Biochemist: What surface does this minibinder cover on the GGDEF domain of the Shewanella oneidensis diguanylate cyclase DgcS?

Target: GSVSLIVLDLDNFKKLNDKYGHKCGDYILKEFGDIIRSSIRSTDQAFRIGGDEFVVIVQGNIHAAGLLCERIVSATNTHASFHQFGVSCSLGAAEASETMEAEQLYEQADKTLYQAKASGRNCYKLSPT

Starting binder: MSEEEREFFEKVKEVISEYAGGGPADDEELFRLGKKLFLLMLELVMKDLENKELRREIAEVMEEIRKAIEERR

Co-folded model of the target and the binder:
């Protein structure tokens, strides 16, 4: 079956910590992790790979990854604390091809995440290929 | 999914949960280990879930993460 990768990042996380302190930042990180864990299926795997950077390995095609991206963005946009503190997330997704190595898939999803941030944040983008 | 595969993935999820819930936000060594674990898991899922060498490497990295977390308490 198909494999896709989502790379997720909290928008303006440093600004959140600077304004509200690290306890607030830690709280938002926990809530974001909970949103991710409650959004994925049992066949998906979520990892934290940086201070505010997460990834999800999706056993599915780019469309399945897109549905998950939509769920996560919607969940953060309707979350009271995210609204209260002005926090959002951005996501980039890519689908593996048969010839792709894991690092190449990560780089593609990460590039797509950058495009989501550049387009205005609080959204997701899917790699065209 | 075999019972061994399920138990393996549950162990990986457990380690990730401890890492995500316990580490400081700017701990470069933990993030390096977490990213290494992630890439190995991605390779496993993309290529062959039955790859015993990859599973062994993943188990080793999970142990490194557990030890690193214990050292920071």
């Amino acid at each position: 079956g198909s494999v896709s990768l989502i790379v997720l990042d909290l928008d303006n996380f440093k600004k959140l910590n600077d304004k509200y302190g690290h306890k607030c930042g830690d709280y938002i990180l926990k809530e974001f992790g909970d949103i991710i864990r409650s959004s994925i299926r049992s066949t998906d795997q979520a990892f934290r790979i940086g201070g505010d950077e997460f990834v999800v390995i999706v056993q599915g095609n780019i469309h399945a990854a897109g549905l998950l991206c939509e769920r996560i963005v919607s969940a953060t946009n309707t979350h009271a604390s995210f609204h209260q503190f002005g926090v959002s997330c951005s996501l980039g997704a890519a689908e593996a091809s048969e010839t792709m190595e894991a690092e190449q898939l990560y780089e593609q999803a990460d590039k797509t995440l950058y495009q989501a941030k550049a387009s205005g944040r609080n959204c997701y983008k899917l790699s065209p290929t | 999914m075999s019972e061994e595969e399920r138990e393996f993935f549950e162990k990986v999820k457990e380690v990730i949960s401890e890492y995500a819930g316990g580490g400081p936000a700017d701990d470069e060594e933990l993030f390096r280990l977490g990213k290494k674990l992630f890439l190995l898991m991605l390779e496993l899922v993309m290529k062959d879930l039955e790859n015993k060498e990859l599973r062994r490497e993943i188990a080793e990295v999970m142990e490194e993460i557990r030890k690193a977390i214990e050292e920071r308490r």

Structural biologist: It covers a hydrophobic sheet face, including target V3, L5, F47, V55 and I57, bordered by the I49–G51 loop and the helix carrying A102 to Y106. The binder's second helix lies across it, with the first alongside. Every structure and binding outcome here is predicted, not measured.

Biochemist: The first candidate is K13R/F38Y. What do those swaps replace?

Structural biologist: Binder K13 hydrogen-bonds to the target's S42 backbone, and F38 sits among target L5, F47, I49, V55, I57 and Y106. Predicted affinity is essentially unchanged. Arginine adds backbone hydrogen bonds while tyrosine loses Y106, so they may offset each other. The start remains the parent sequence.

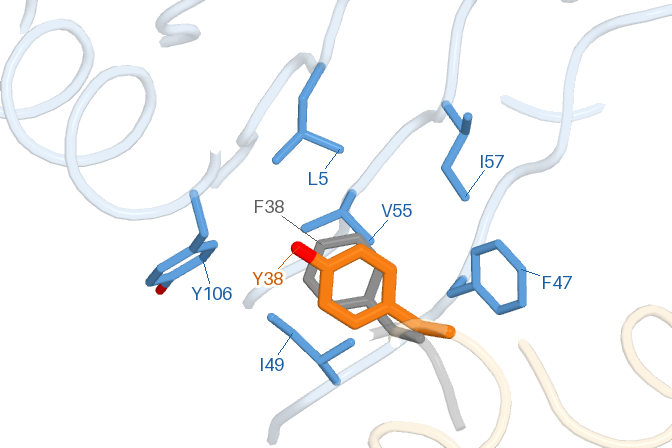
F38Y is shown with the old side chain gray, the new one orange, and target residues including F47, I49 and Y106 blue. Each close-up shows one of several predicted models, with close polar atoms joined by dashes; the text goes by what most predictions agree on, which may be fewer bonds.

Biochemist: What about A20R/G23A?

Structural biologist: A20, in the first helix, touches target R48 and bonds to it through the backbone; G23, in the following loop, grazes it. Predicted affinity is slightly higher, and both swaps enter the parent sequence. R20 reaches target A46 and F54, and A23 gains a backbone hydrogen bond to R48. Repulsion between R20 and target R37 may limit the benefit.

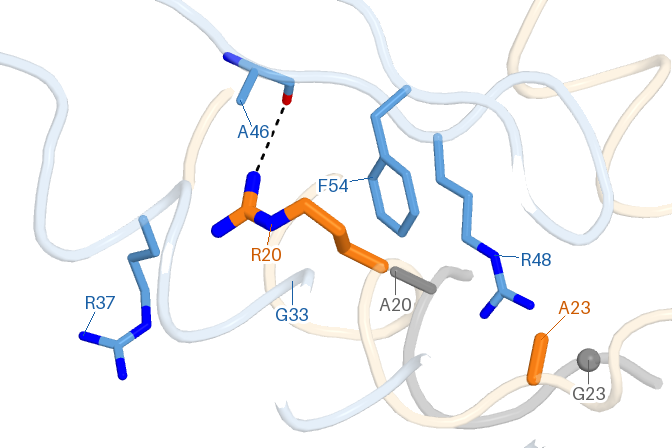
A20R/G23A is shown with target R37, A46, R48 and F54.

Biochemist: And L37Y/V45D, in the second helix?

Structural biologist: L37 rests against target F47, and V45 against target V3 and Q59. This candidate is far less likely to bind, by the model. Y37 keeps F47, and D45 hydrogen-bonds to target Q45 and Q59, but placing its charge against hydrophobic I57 probably costs more than those bonds repay.

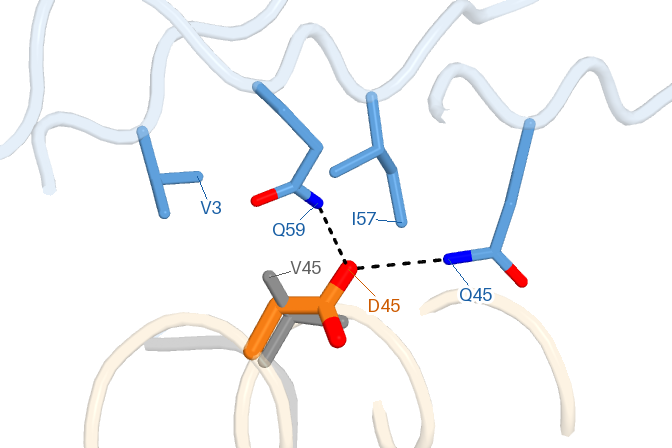
V45D is shown with target V3, Q45, I57 and Q59.

Biochemist: How does G22W/A23Q fare?

Structural biologist: G22 brushes target R48, to which A23 makes its backbone bond. Predicted affinity hardly moves, so neither is kept. Tryptophan spreads over target I36, R37 and F54, but binder Y19 and R20 lose hydrogen bonds, perhaps cancelling the gain.

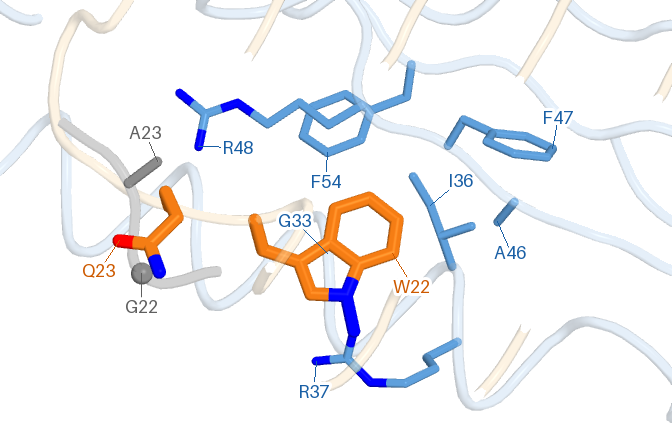
G22W/A23Q is shown near target I36, R37, R48 and F54, with the old binder overlaid on the new pose.

Biochemist: What happens with R20A/F31N?

Structural biologist: R20 touches target A46 and F54, while F31 covers target R48 through G51. The model finds binding about equally likely, and the parent sequence stays. A20 makes only glancing contact and N31 keeps just G50, so the contacts don't explain the tie.

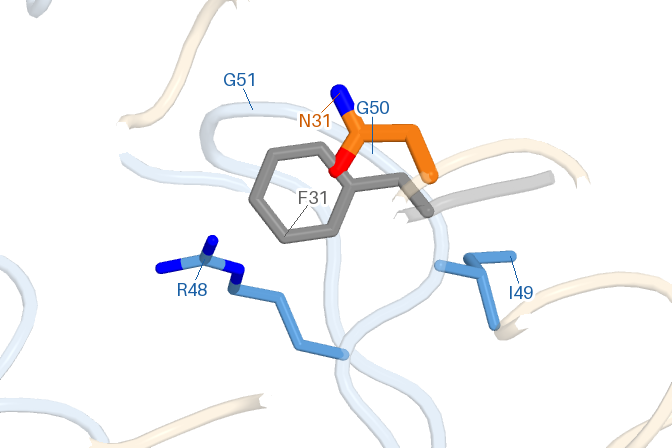
F31N is shown with target R48 through G51.

Biochemist: And A25K/K35V?

Structural biologist: Loop residue A25 touches target F13 and G51; K35, in the second helix, meets target I49 and Y106. Predicted affinity is higher, making this the parent sequence. K25 has no lasting partner, V35 keeps I49, and the binder shifts: first-helix contacts drop away, while third-helix M62 reaches target F47 and binder M41 gains target I57. The new seating may explain the gain, though neither swap is isolated.

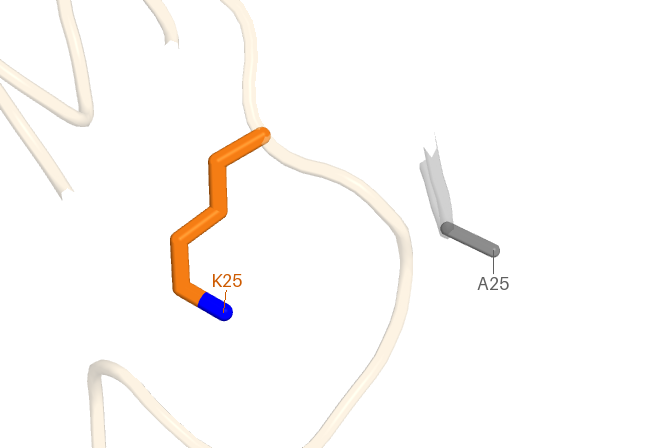
A25K is shown with the old binder overlaid on the new pose and no target residue near enough to draw.

Biochemist: What does F31Y/L39K do?

Structural biologist: F31 lies along target R48, I49 and G50, and L39 against target E103. Predicted affinity is lower. Y31 hydrogen-bonds to R48 and the G50 backbone, and K39 forms a salt bridge with E103, but these may not repay the cost of shedding water. Binder R73 also loses its bridge to target D26.

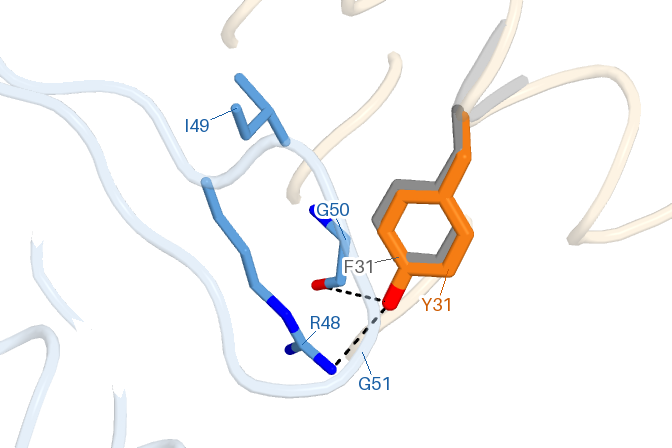
F31Y is shown with target R48 through G51.

Biochemist: How about F9M/V35R?

Structural biologist: F9 makes no consistent contact, and V35 touches target I49. By the model, this candidate is more likely to bind, and both swaps carry forward. M9 also lacks a partner, whereas R35 keeps I49 and adds a salt bridge to target E53, the likely source of the gain.

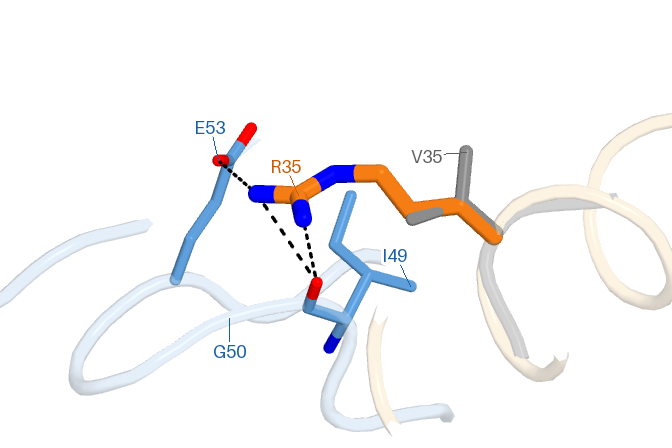
V35R is shown with target I49, G50 and E53.

Biochemist: And P24K/L39F?

Structural biologist: Loop residue P24 has no regular partner; L39 touches target E103. Predicted affinity holds level, leaving the parent sequence in place. K24 skims target R48, and F39 meets target A102 and Y106. First-helix contacts return as third-helix contacts recede, apparently an even trade.

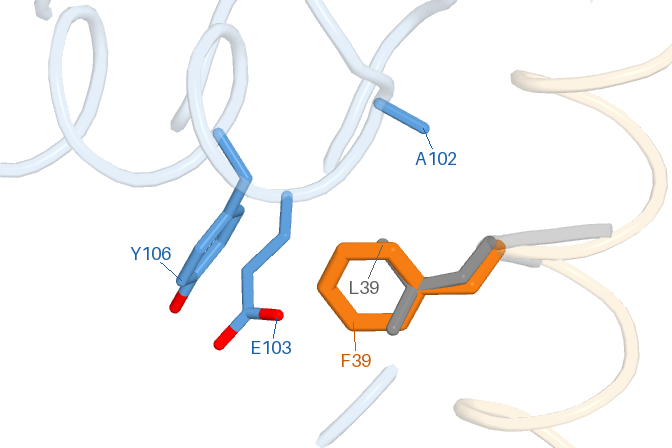
L39F is shown with target A102, E103 and Y106.

Biochemist: What about K13R/I16A, in the first helix?

Structural biologist: Neither position now holds onto the target. Predicted affinity comes out slightly lower. The replacements form no stable contacts either, so the interface offers no explanation; alanine might support the binder's own fold less well.

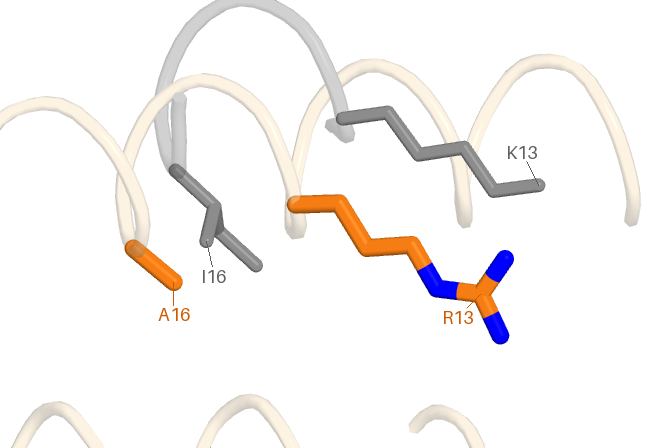
K13R/I16A is shown with no target residue near enough to draw.

Biochemist: What follows from F31Y/R35H?

Structural biologist: F31 covers target R48 through G51, and R35 engages target I49 and E53. Binding is less likely, by the model. Y31 again hydrogen-bonds to R48, while H35 touches target Y106 instead. Losing the salt bridge plausibly hurts, though tyrosine may contribute.

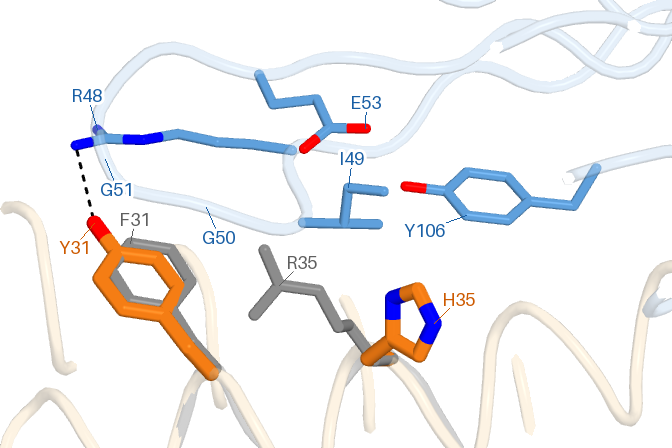
F31Y/R35H is shown with target R48, I49, E53 and Y106.

Biochemist: And F31H/L39F?

Structural biologist: F31 spans that same stretch, and L39 meets target E103. Here predicted affinity is lower. H31 keeps only target G50 and G51, while F39 again reaches target A102 and Y106. Since L39F was tolerated alongside P24K, histidine is the likelier cause.

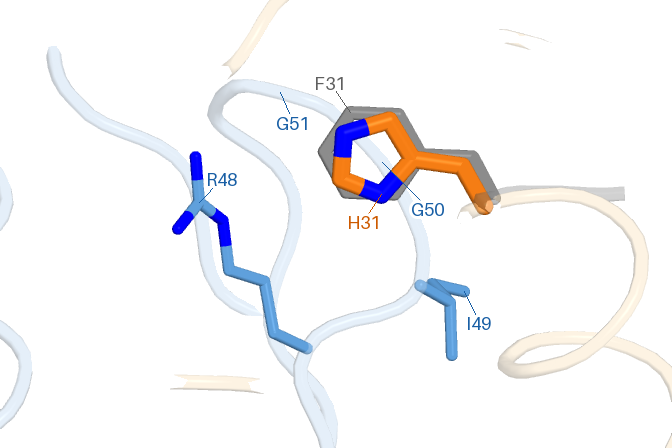
F31H is shown with target R48 through G51.

Biochemist: How does R35N/E43L compare?

Structural biologist: R35 bridges to target E53, and E43 sits near the like charge of target E101. The candidate is slightly less likely to bind, by the model. N35 trades the bridge for a hydrogen bond to the target's I49 backbone. L43 makes little contact, but removing the repulsion may soften the loss.

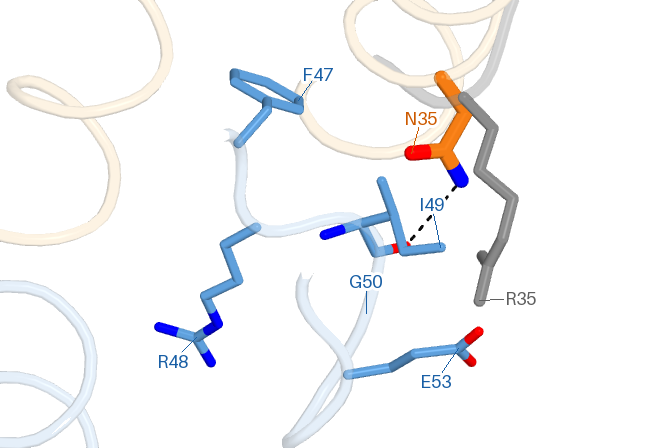
R35N is shown with target I49, G50 and E53.

Biochemist: What about R35N/M46V?

Structural biologist: R35 holds that bridge, and M46 nestles among target V3, A96, M100, E101, A102 and L105. Predicted affinity is lower. N35 behaves as before, and V46 reaches only A96. Valine seems too short for this pocket, which could explain the larger drop than with R35N/E43L.

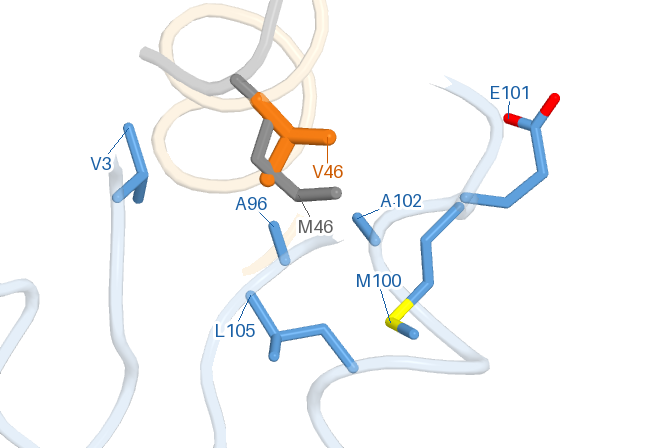
M46V is shown with target V3, A96, M100 and L105.

Biochemist: And F31L/V45I?

Structural biologist: F31 covers target R48 through G51; V45 touches target V3, I57 and Q59. Predicted affinity is about the same, so neither is adopted. L31 retains R48 and G50, and I45 keeps valine's partners, suggesting that both sites accept another hydrophobic residue.

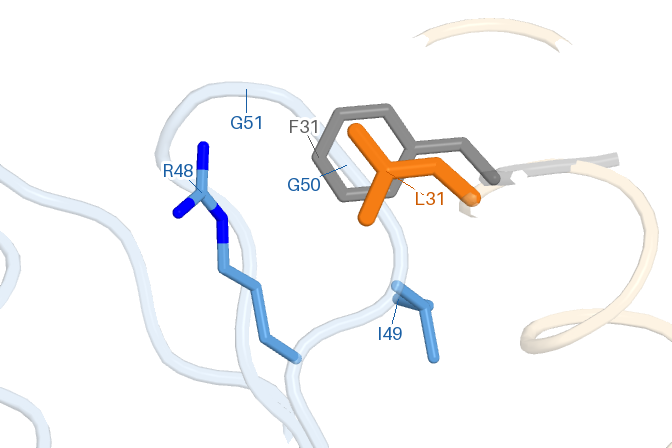
F31L is shown with target R48 through G51.

Biochemist: Which design is best overall?

Structural biologist: The one carrying F9M/A20R/G23A/A25K/K35R. Its predicted affinity is far higher than the start's, with a confidently modelled interface built mainly from the second helix and supported by the third.

Final binder: MSEEEREFMEKVKEVISEYRGGAPKDDEELFRLGRKLFLLMLELVMKDLENKELRREIAEVMEEIRKAIEERR

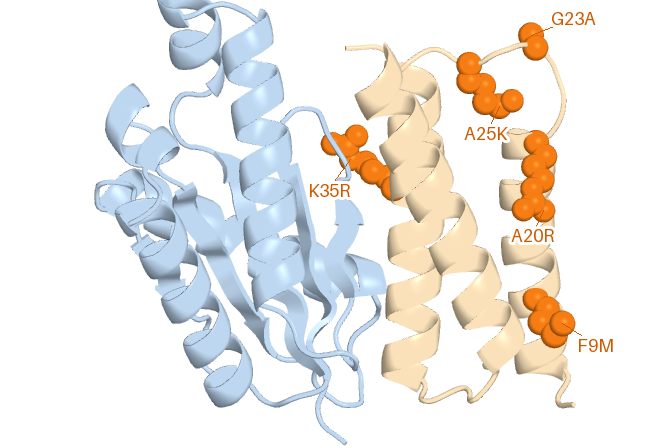
The whole final complex is shown with the target pale blue, the binder pale orange and side chains that differ from the start as orange spheres.

Biochemist: So what does this target want from a binder?

Structural biologist: The predictions favor a hydrophobic helix face: binder F38, M41, L42 and valine or isoleucine at 45 over the sheet, with a long methionine at 46 reaching toward target M100 and L105. They favor arginine at 35, touching target I49 while pairing with E53. Phenylalanine suits 31, although candidates with leucine or asparagine hold level.

They disfavor aspartate at 45 most strongly, along with tyrosine or histidine at 31, histidine or asparagine at 35, valine at 46 and possibly lysine at 39. Because the swaps come in pairs, each preference is an inference. Added hydrogen bonds do not reliably raise predicted affinity here, particularly where polar groups replace hydrophobic ones.